The starting design was a 68-residue minibinder modeled against a single-stranded DNA-binding protein from Pasteurellaceae. Its first strand ran alongside a target strand, joined to it by backbone hydrogen bonds, while its first helix leaned against a target helix. All structures and binding effects described here came from computational prediction, not from experiments.

Target sequence: MAYSNNLVILLGNVGNDPEIAEFSDGNLQASLSLATTLSYKPKDSEEWKESVDWHNIRAYGSAAKTIANYVRKGHKIEVVGVLKNNNYEKDSVKHYGYYVKVEKLILLEELKGKFEALEIKKIQGNQAEQSAQSLDGDIPF

Starting binder sequence: GEPTLEELYELAEEAIEELAEEEGIDEDDIEALLVIEAEPNENGDMDVYAPVYLKDDKGRFYRYRLSQ

Structure prediction before any mutation:
């Protein structure tokens, strides 16, 4: 059996409330975008600028359940996972992409202002209304 | 089972209130960081740990376990 290493560690901010989907066997998938920000100072500038990269994060099973329970838009999280291909062909056009499959996560929440706790309850209710859907529609290659 | 996010926030607020009372300091002077850690166990489930870290107005650090 071939040996390889595949490790991705990302610390950033969640861009959207997770999208939750359910497979036909009842297992879950969670999807979200994660922004990582790099600060840099251009050669001819006195000002620091930011460069943002967006990452597709996906989780399955109990990890998806954990994300559904705890992760919301705006949270700062660290994800440890594996880089996975997300390639498919639609209408004879090949699409190439990647996602990070979550193995571990750490959510970091600075607790200031008690009003933020009330808003989390509202967002959590909206997540429960998202439909489960089959993921069999795409043709992976 | 596992605590909800709302339950963790409530427990963290209780920890802040308790520290403020014990040390005689203003709650607004306590900085708090809730950390929710999730990692797989041998059964393929996720273990969730939720420490809260508090820092008082003198820079002293405290660590409380909310759910584990």
């Amino acid at each position: 059996m071939a040996y390889s290493n595949n490790l991705v560690i990302l610390l950033g901010n969640v861009g959207n409330d997770p999208e939750i989907a359910e497979f036909s066997d009842g297992n879950l998938q969670a999807s979200l975008s994660l922004a990582t920000t790099l600060s840099y100072k251009p050669k001819d500038s006195e000002e620091w600028k930011e460069s943002v990269d967006w990452h597709n994060i996906r989780a399955y099973g109990s990890a998806a359940k954990t994300i559904a329970n705890y992760v919301r838009k705006g949270h700062k999280i660290e994800v440890v996972g594996v880089l996975k291909n997300n390639n498919y062909e639609k209408d004879s056009v090949k699409h190439y992409g990647y996602y990070v499959k979550v193995e571990k996560l750490i959510l970091l929440e600075e607790l200031k202002g008690k009003f933020e706790a009330l808003e989390i309850k509202k967002i959590q209710g909206n997540q429960a209304e998202q439909s489960a859907q089959s993921l069999d529609g795409d043709i992976p290659f | 089972g596992e605590p909800t996010l709302e339950e963790l926030y409530e427990l963290a607020e209780e920890a802040i209130e308790e520290l403020a009372e014990e040390e005689g300091i203003d709650e607004d002077d306590i900085e708090a960081l809730l950390v929710i850690e999730a990692e797989p166990n041998e059964n393929g489930d996720m273990d969730v740990y939720a420490p809260v870290y508090l820092k008082d107005d003198k820079g002293r650090f405290y660590r409380y376990r909310l759910s584990q």

Along the paired strands, binder residues Ala32, Leu34, Ile36 and Ala38 bonded to the backbones of target residues Leu111, Glu109, Leu107 and Leu105, respectively. The binder's Leu5, Leu8, Ile36 and Val48 gathered around Tyr70 on the target helix, and its Glu39 formed a salt bridge with target Lys104. This design was the first reference, meaning the best design so far, from which each mutant was made and against which it was judged.

## Mutant 1: position 9

Arginine in place of Tyr9 strengthened predicted binding to the target. In the binder's first helix, the tyrosine had hydrogen-bonded to target Glu109 and rested against it and Leu111. Arginine formed a salt bridge with Glu109, suggesting that a positive charge suited this acidic neighbor. The binder also repositioned, gaining hydrogen bonds to target Lys112 and a contact with Phe115. Arg9 was carried forward.

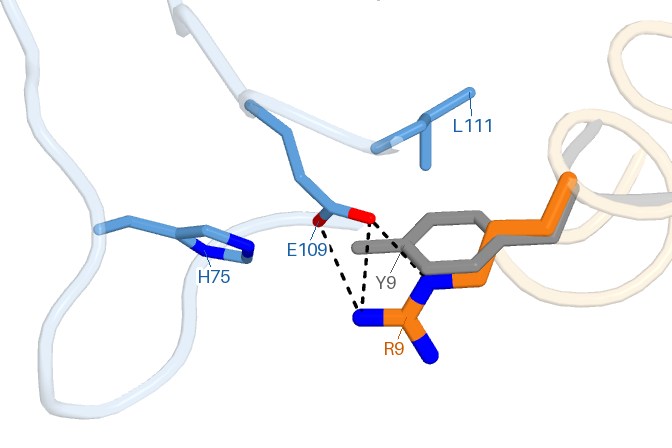
Arginine (orange) in place of Tyr9 (gray), with target His75, Glu109 and Leu111 (blue) and the old binder overlaid on the new pose. Only one of the repeated predictions is pictured each time, with dashes for its possible hydrogen bonds; the text follows the consensus of the predictions, so the two can differ.

## Mutant 2: position 53

Put simply, tryptophan in place of Tyr53 was predicted to make the binder stick far less tightly. The tyrosine, on the second strand, had lain against target Phe115, whereas tryptophan found no lasting partner. Both are aromatic, but the larger ring system may not have fitted the same space.

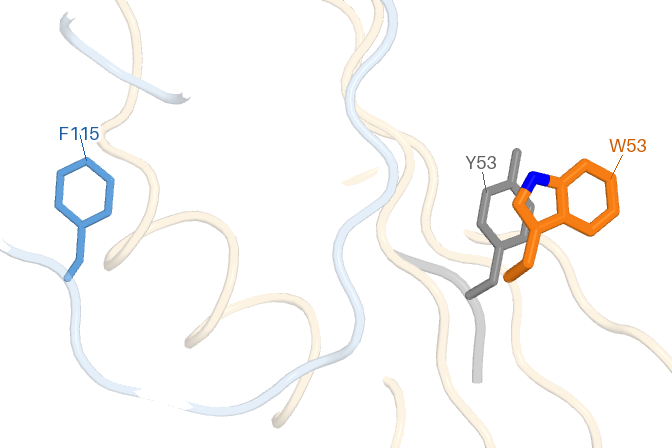
Tryptophan in place of Tyr53, shown with target Phe115.

## Mutant 3: positions 3 and 45

Against the reference, the mutant with asparagine in place of Pro3 and tyrosine in place of Asp45 ranked far lower for predicted binding. Loop position 3 kept its backbone hydrogen bond to target Tyr70, and position 45, on the second strand, still only grazed target Ser62. The binder moved, and its Glu27 lost a hydrogen bond to target Lys112. The local contacts did not explain the drop, and neither mutation could be blamed alone.

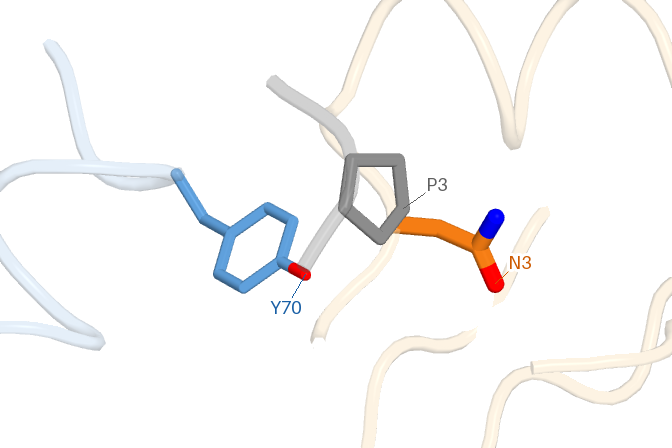
Asparagine in place of Pro3, shown with target Tyr70.

## Mutant 4: position 39

Alanine in place of Glu39 weakened computed binding. Both residues touched target Lys104 from the first strand, and the starting salt bridge was already absent in the reference. Glutamate may still have offered a longer-range attraction to the lysine. The binder also shifted, separating its Tyr53 from target Phe115.

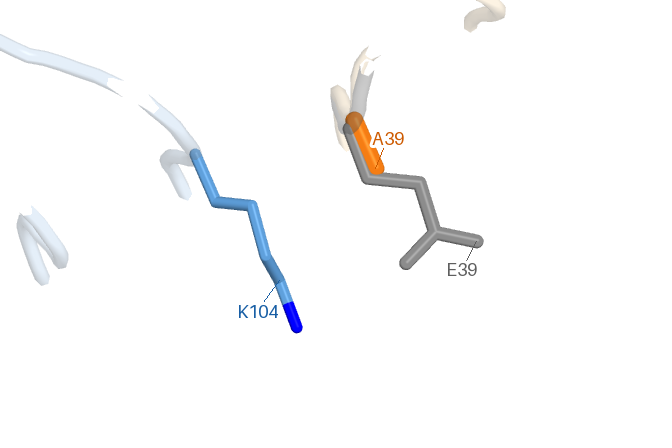
Alanine in place of Glu39, with target Lys104 and the old binder overlaid on the new pose.

## Mutant 5: positions 30 and 31

Tyrosine in place of Ile30, together with leucine in place of Glu31, made the modeled binder stick far less tightly. Loop position 30 traded a faint contact with target Lys112 for faint ones with Gly113, Lys114 and Phe115. Position 31, opening the first strand, lost its hold on target Phe115. As the binder resettled, its Leu33 also left that ring, and hydrogen bonds to target Lys112 disappeared. Loosening around this target loop was a plausible cause, though either mutation could have been responsible.

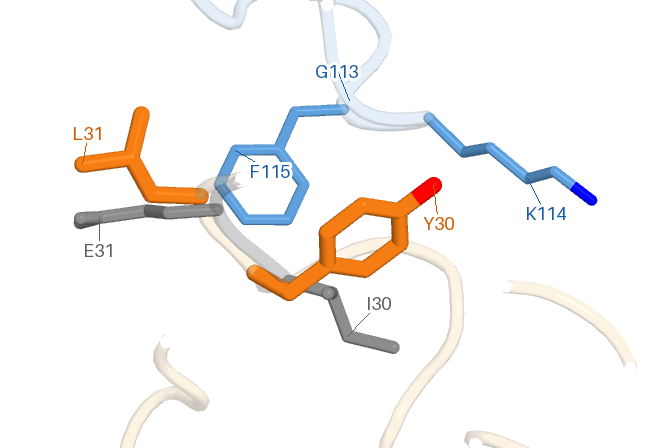
Tyrosine in place of Ile30 and leucine in place of Glu31, with target Gly113, Lys114 and Phe115 and the old binder overlaid on the new pose.

## Mutant 6: position 32

Compared with the reference, methionine in place of Ala32 ranked far lower for predicted binding. Alanine had made backbone hydrogen bonds to target Leu111 and Lys112. Methionine touched Leu111 but lost those bonds, and in the altered pose binder Leu8 left target Tyr70. Strand pairing requires backbones to approach closely, which a long side chain probably hindered.

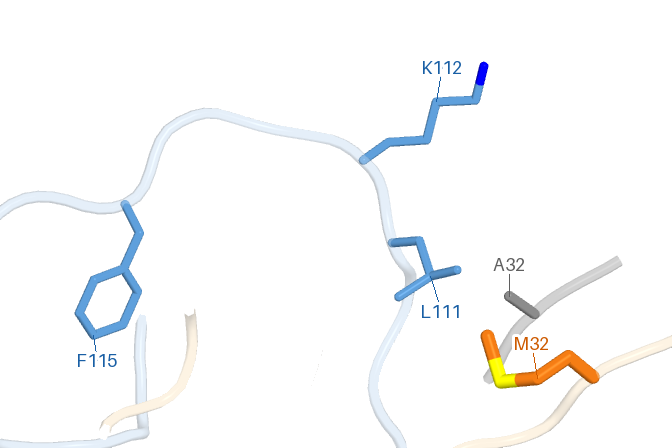
Methionine in place of Ala32, shown with target Leu111, Lys112 and Phe115.

## Mutant 7: position 39

Valine in place of Glu39 greatly weakened predicted binding. Like alanine, it stayed against target Lys104 while the binder moved and its Tyr53 left target Phe115. Valine generally suits strands, so the two results pointed toward the missing negative charge. The contacts did not reveal why valine fared worse.

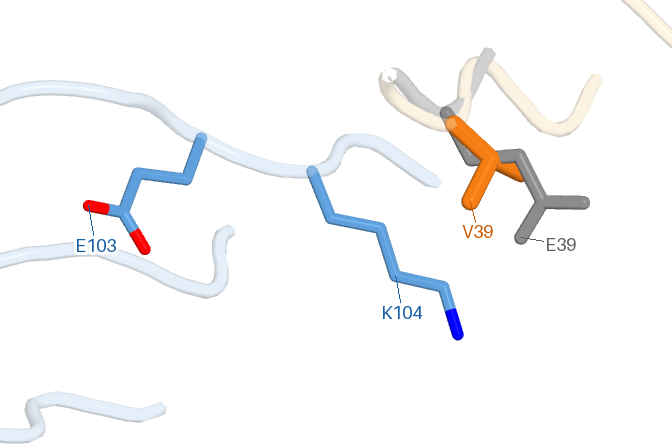
Valine in place of Glu39, shown with target Glu103 and Lys104.

## Mutant 8: position 64

In short, arginine in place of Tyr64 was predicted to make the binder stick more tightly. The third-strand tyrosine had no consistent target contact, but arginine formed a salt bridge with Asp138 in the target's acidic tail. That charge pairing probably helped, although the pose also changed, adding contacts that included a hydrogen bond from binder Glu37 to target Gln127. Arg64 joined Arg9 in the reference.

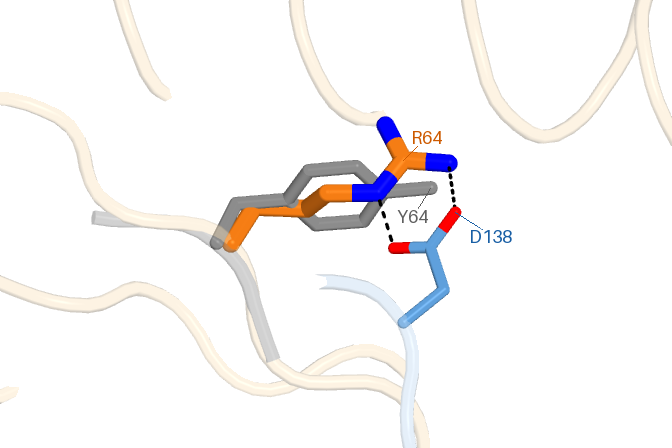
Arginine in place of Tyr64, with target Asp138 and the old binder overlaid on the new pose.

## Mutant 9: position 61

Set against the updated reference, glutamate in place of Phe61 ranked far lower for computed binding. From the third strand, phenylalanine had nestled against target Phe115, Glu119 and Phe141. Glutamate held none of these contacts, and the binder moved, with its Glu31 leaving target Gly113 and Phe115. Giving up an aromatic contact for a charge with no target partner probably accounted for the loss.

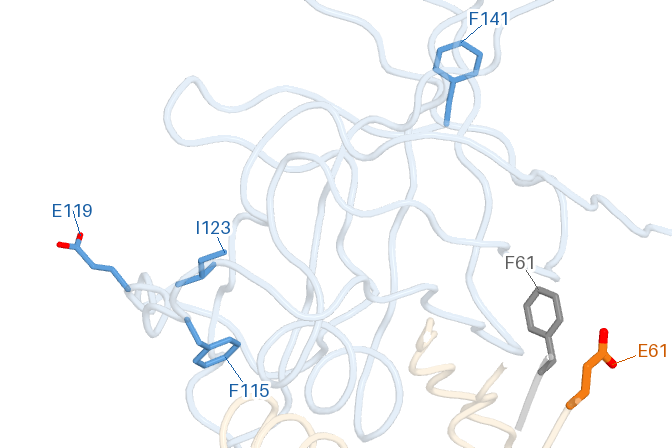
Glutamate in place of Phe61, shown with target Phe115, Glu119, Ile123 and Phe141.

## Mutant 10: positions 51 and 61

Asparagine in place of Pro51, combined with glutamate in place of Phe61, strengthened predicted binding. The second-strand proline had only brushed target Gln127, and asparagine made no persistent contact. Glu61 again gave up the aromatic contacts, but now formed a salt bridge with target Lys122.

Since Glu61 alone had fared badly on the same reference, Asn51 made the difference in this pairing, though it was never tried by itself. Proline restricts the backbone and lacks an amide hydrogen, so replacing it may have let the sheet adjust and bring Glu61 to the lysine. Both mutations were carried forward.

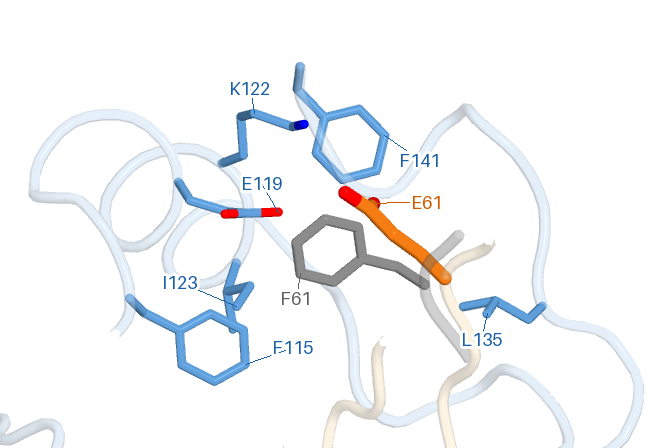
Glutamate in place of Phe61 in the double mutant, with target residues including Phe115, Glu119, Lys122 and Phe141.

## Mutant 11: position 28

With leucine in place of Asp28, the binder was expected to stick about as tightly as before. This loop position exchanged a salt bridge with target Lys112 for a nonpolar contact with Phe115 as the pose changed. The gain and loss may have canceled, and the reference kept Asp28.

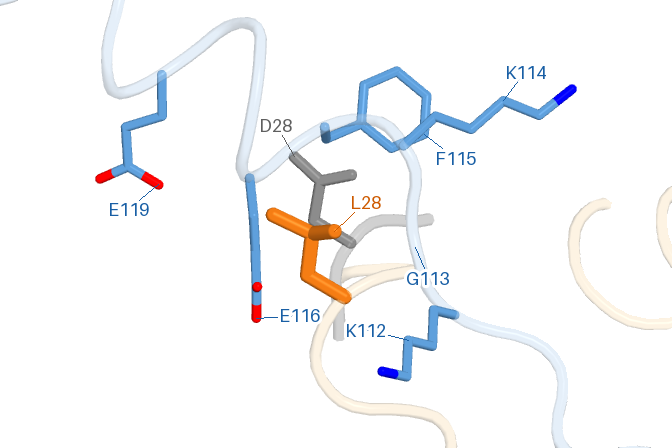
Leucine in place of Asp28, with target residues including Lys112 and Phe115.

## Mutant 12: positions 31 and 40

The mutant with arginine in place of Glu31 and alanine in place of Pro40 ranked about level with the reference for predicted binding. Arg31 stayed against target Phe115, adding a salt bridge with Glu119 and a hydrogen bond to the Lys114 backbone. At the first strand's other end, position 40 swapped contact with target Lys104 for a backbone hydrogen bond with Glu103. The added bonds brought no clear benefit, perhaps because polar groups must give up water to pair. Neither mutation was kept.

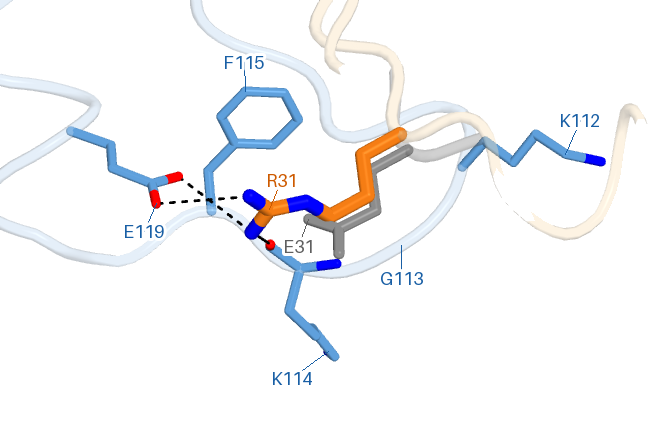
Arginine in place of Glu31, with target residues including Lys114, Phe115 and Glu119.

## Mutant 13: positions 3 and 33

Valine in place of Pro3, along with phenylalanine in place of Leu33, weakened modeled binding. Position 3 retained its backbone bond to target Tyr70. On the first strand, Leu33 had spanned target Leu108, Glu109, Glu110 and Phe115, but phenylalanine reached only Glu110, and binder Val35 lost target Leu108. The rigid ring may have fitted poorly, although losing the proline could also have mattered.

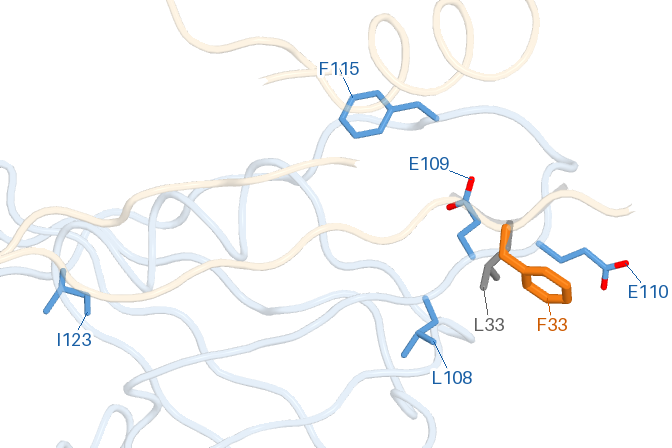
Phenylalanine in place of Leu33, with target residues including Leu108, Glu109, Glu110 and Phe115.

## Mutant 14: position 36

Put simply, tyrosine in place of Ile36 was predicted to make the binder stick far less tightly. Both first-strand residues touched target Tyr70 and Leu107 and bonded to the Leu107 backbone, so the contacts left the result unexplained. A bulkier side chain with a polar tip may have strained this hydrophobic cluster.

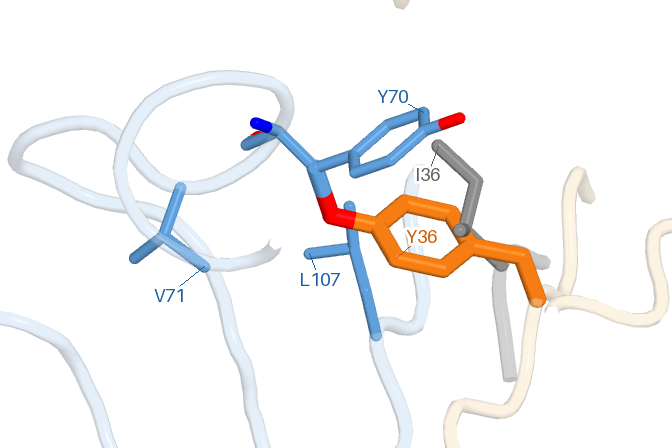
Tyrosine in place of Ile36, shown with target Tyr70, Val71 and Leu107.

## Mutant 15: position 32

Relative to the reference, tryptophan in place of Ala32 ranked far lower for computed binding. It leaned on target Glu110 and Leu111 but, like methionine, lost the backbone bonds to Leu111 and Lys112. Binder Leu33 also parted from target Glu109 and Glu110, and new hydrogen bonds from binder Arg9 did not compensate. Bulk here again appeared to disrupt strand pairing.

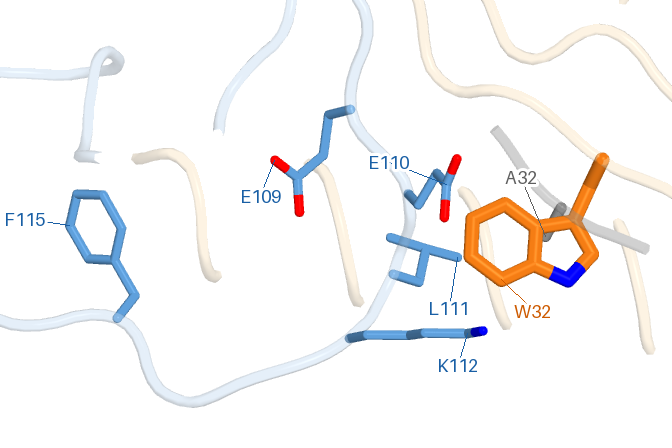
Tryptophan in place of Ala32, with target residues including Glu110, Leu111 and Lys112.

## Mutant 16: position 5

Tyrosine in place of Leu5 left predicted binding essentially unchanged. It preserved the leucine's contact with target Tyr70 and added hydrogen bonds to target His75 and Glu109, while binder Pro40 lost target Lys104. This first-helix position seemed to have room for a ring without profiting from it, and Leu5 stayed.

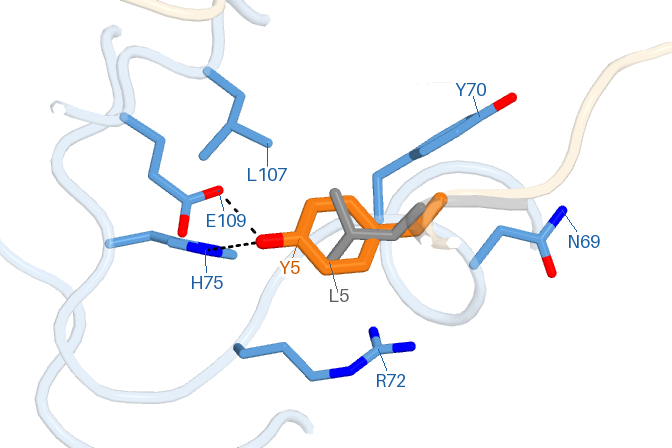
Tyrosine in place of Leu5, with target residues including Tyr70, His75 and Glu109.

## The final design and what the target favored

The best design overall was mutant 10, carrying Arg9, Asn51, Glu61 and Arg64. Its predicted binding was far better than the starting design's, and its interface was modeled with confidence.

Final binder sequence: GEPTLEELRELAEEAIEELAEEEGIDEDDIEALLVIEAEPNENGDMDVYANVYLKDDKGREYRRRLSQ

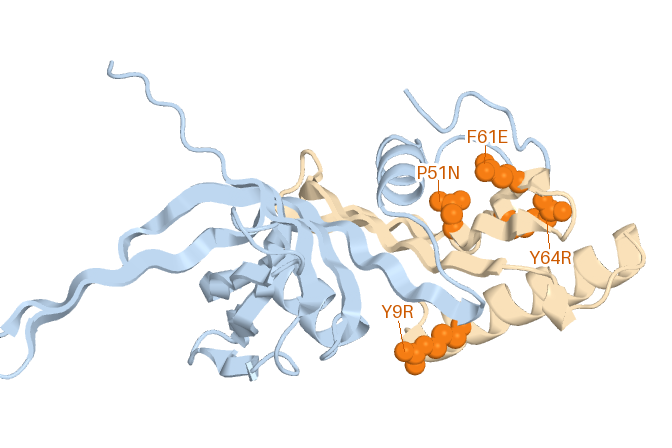
The whole final complex, with the target pale blue, the binder pale orange and side chains that differ from the start as orange spheres.

The predictions favored a binder whose positions 32, 34, 36 and 38 paired closely with the target backbone from Leu105 to Lys112. That arrangement did best with a small alanine at 32, isoleucine at 36 and probably leucine at 33. Nonpolar side chains at binder positions 5, 8 and 48 completed the cluster around target Tyr70, with tyrosine tolerated at 5.

Around this core, the predictions favored complementary charges: binder Arg9 facing target Glu109, binder Glu39 near target Lys104, and binder Glu61, when accompanied by Asn51, facing target Lys122. Binder Arg64 was also favored, though its salt bridge to target Asp138 was not among the final contacts.

The changes to avoid, by these predictions, were bulk at binder position 32, tyrosine at 36, tryptophan at 53, small nonpolar residues at 39 and glutamate at 61 with Pro51 still present. Replacing binder Pro3, or Ile30 and Glu31 together, also called for caution, although that evidence came only from double mutants.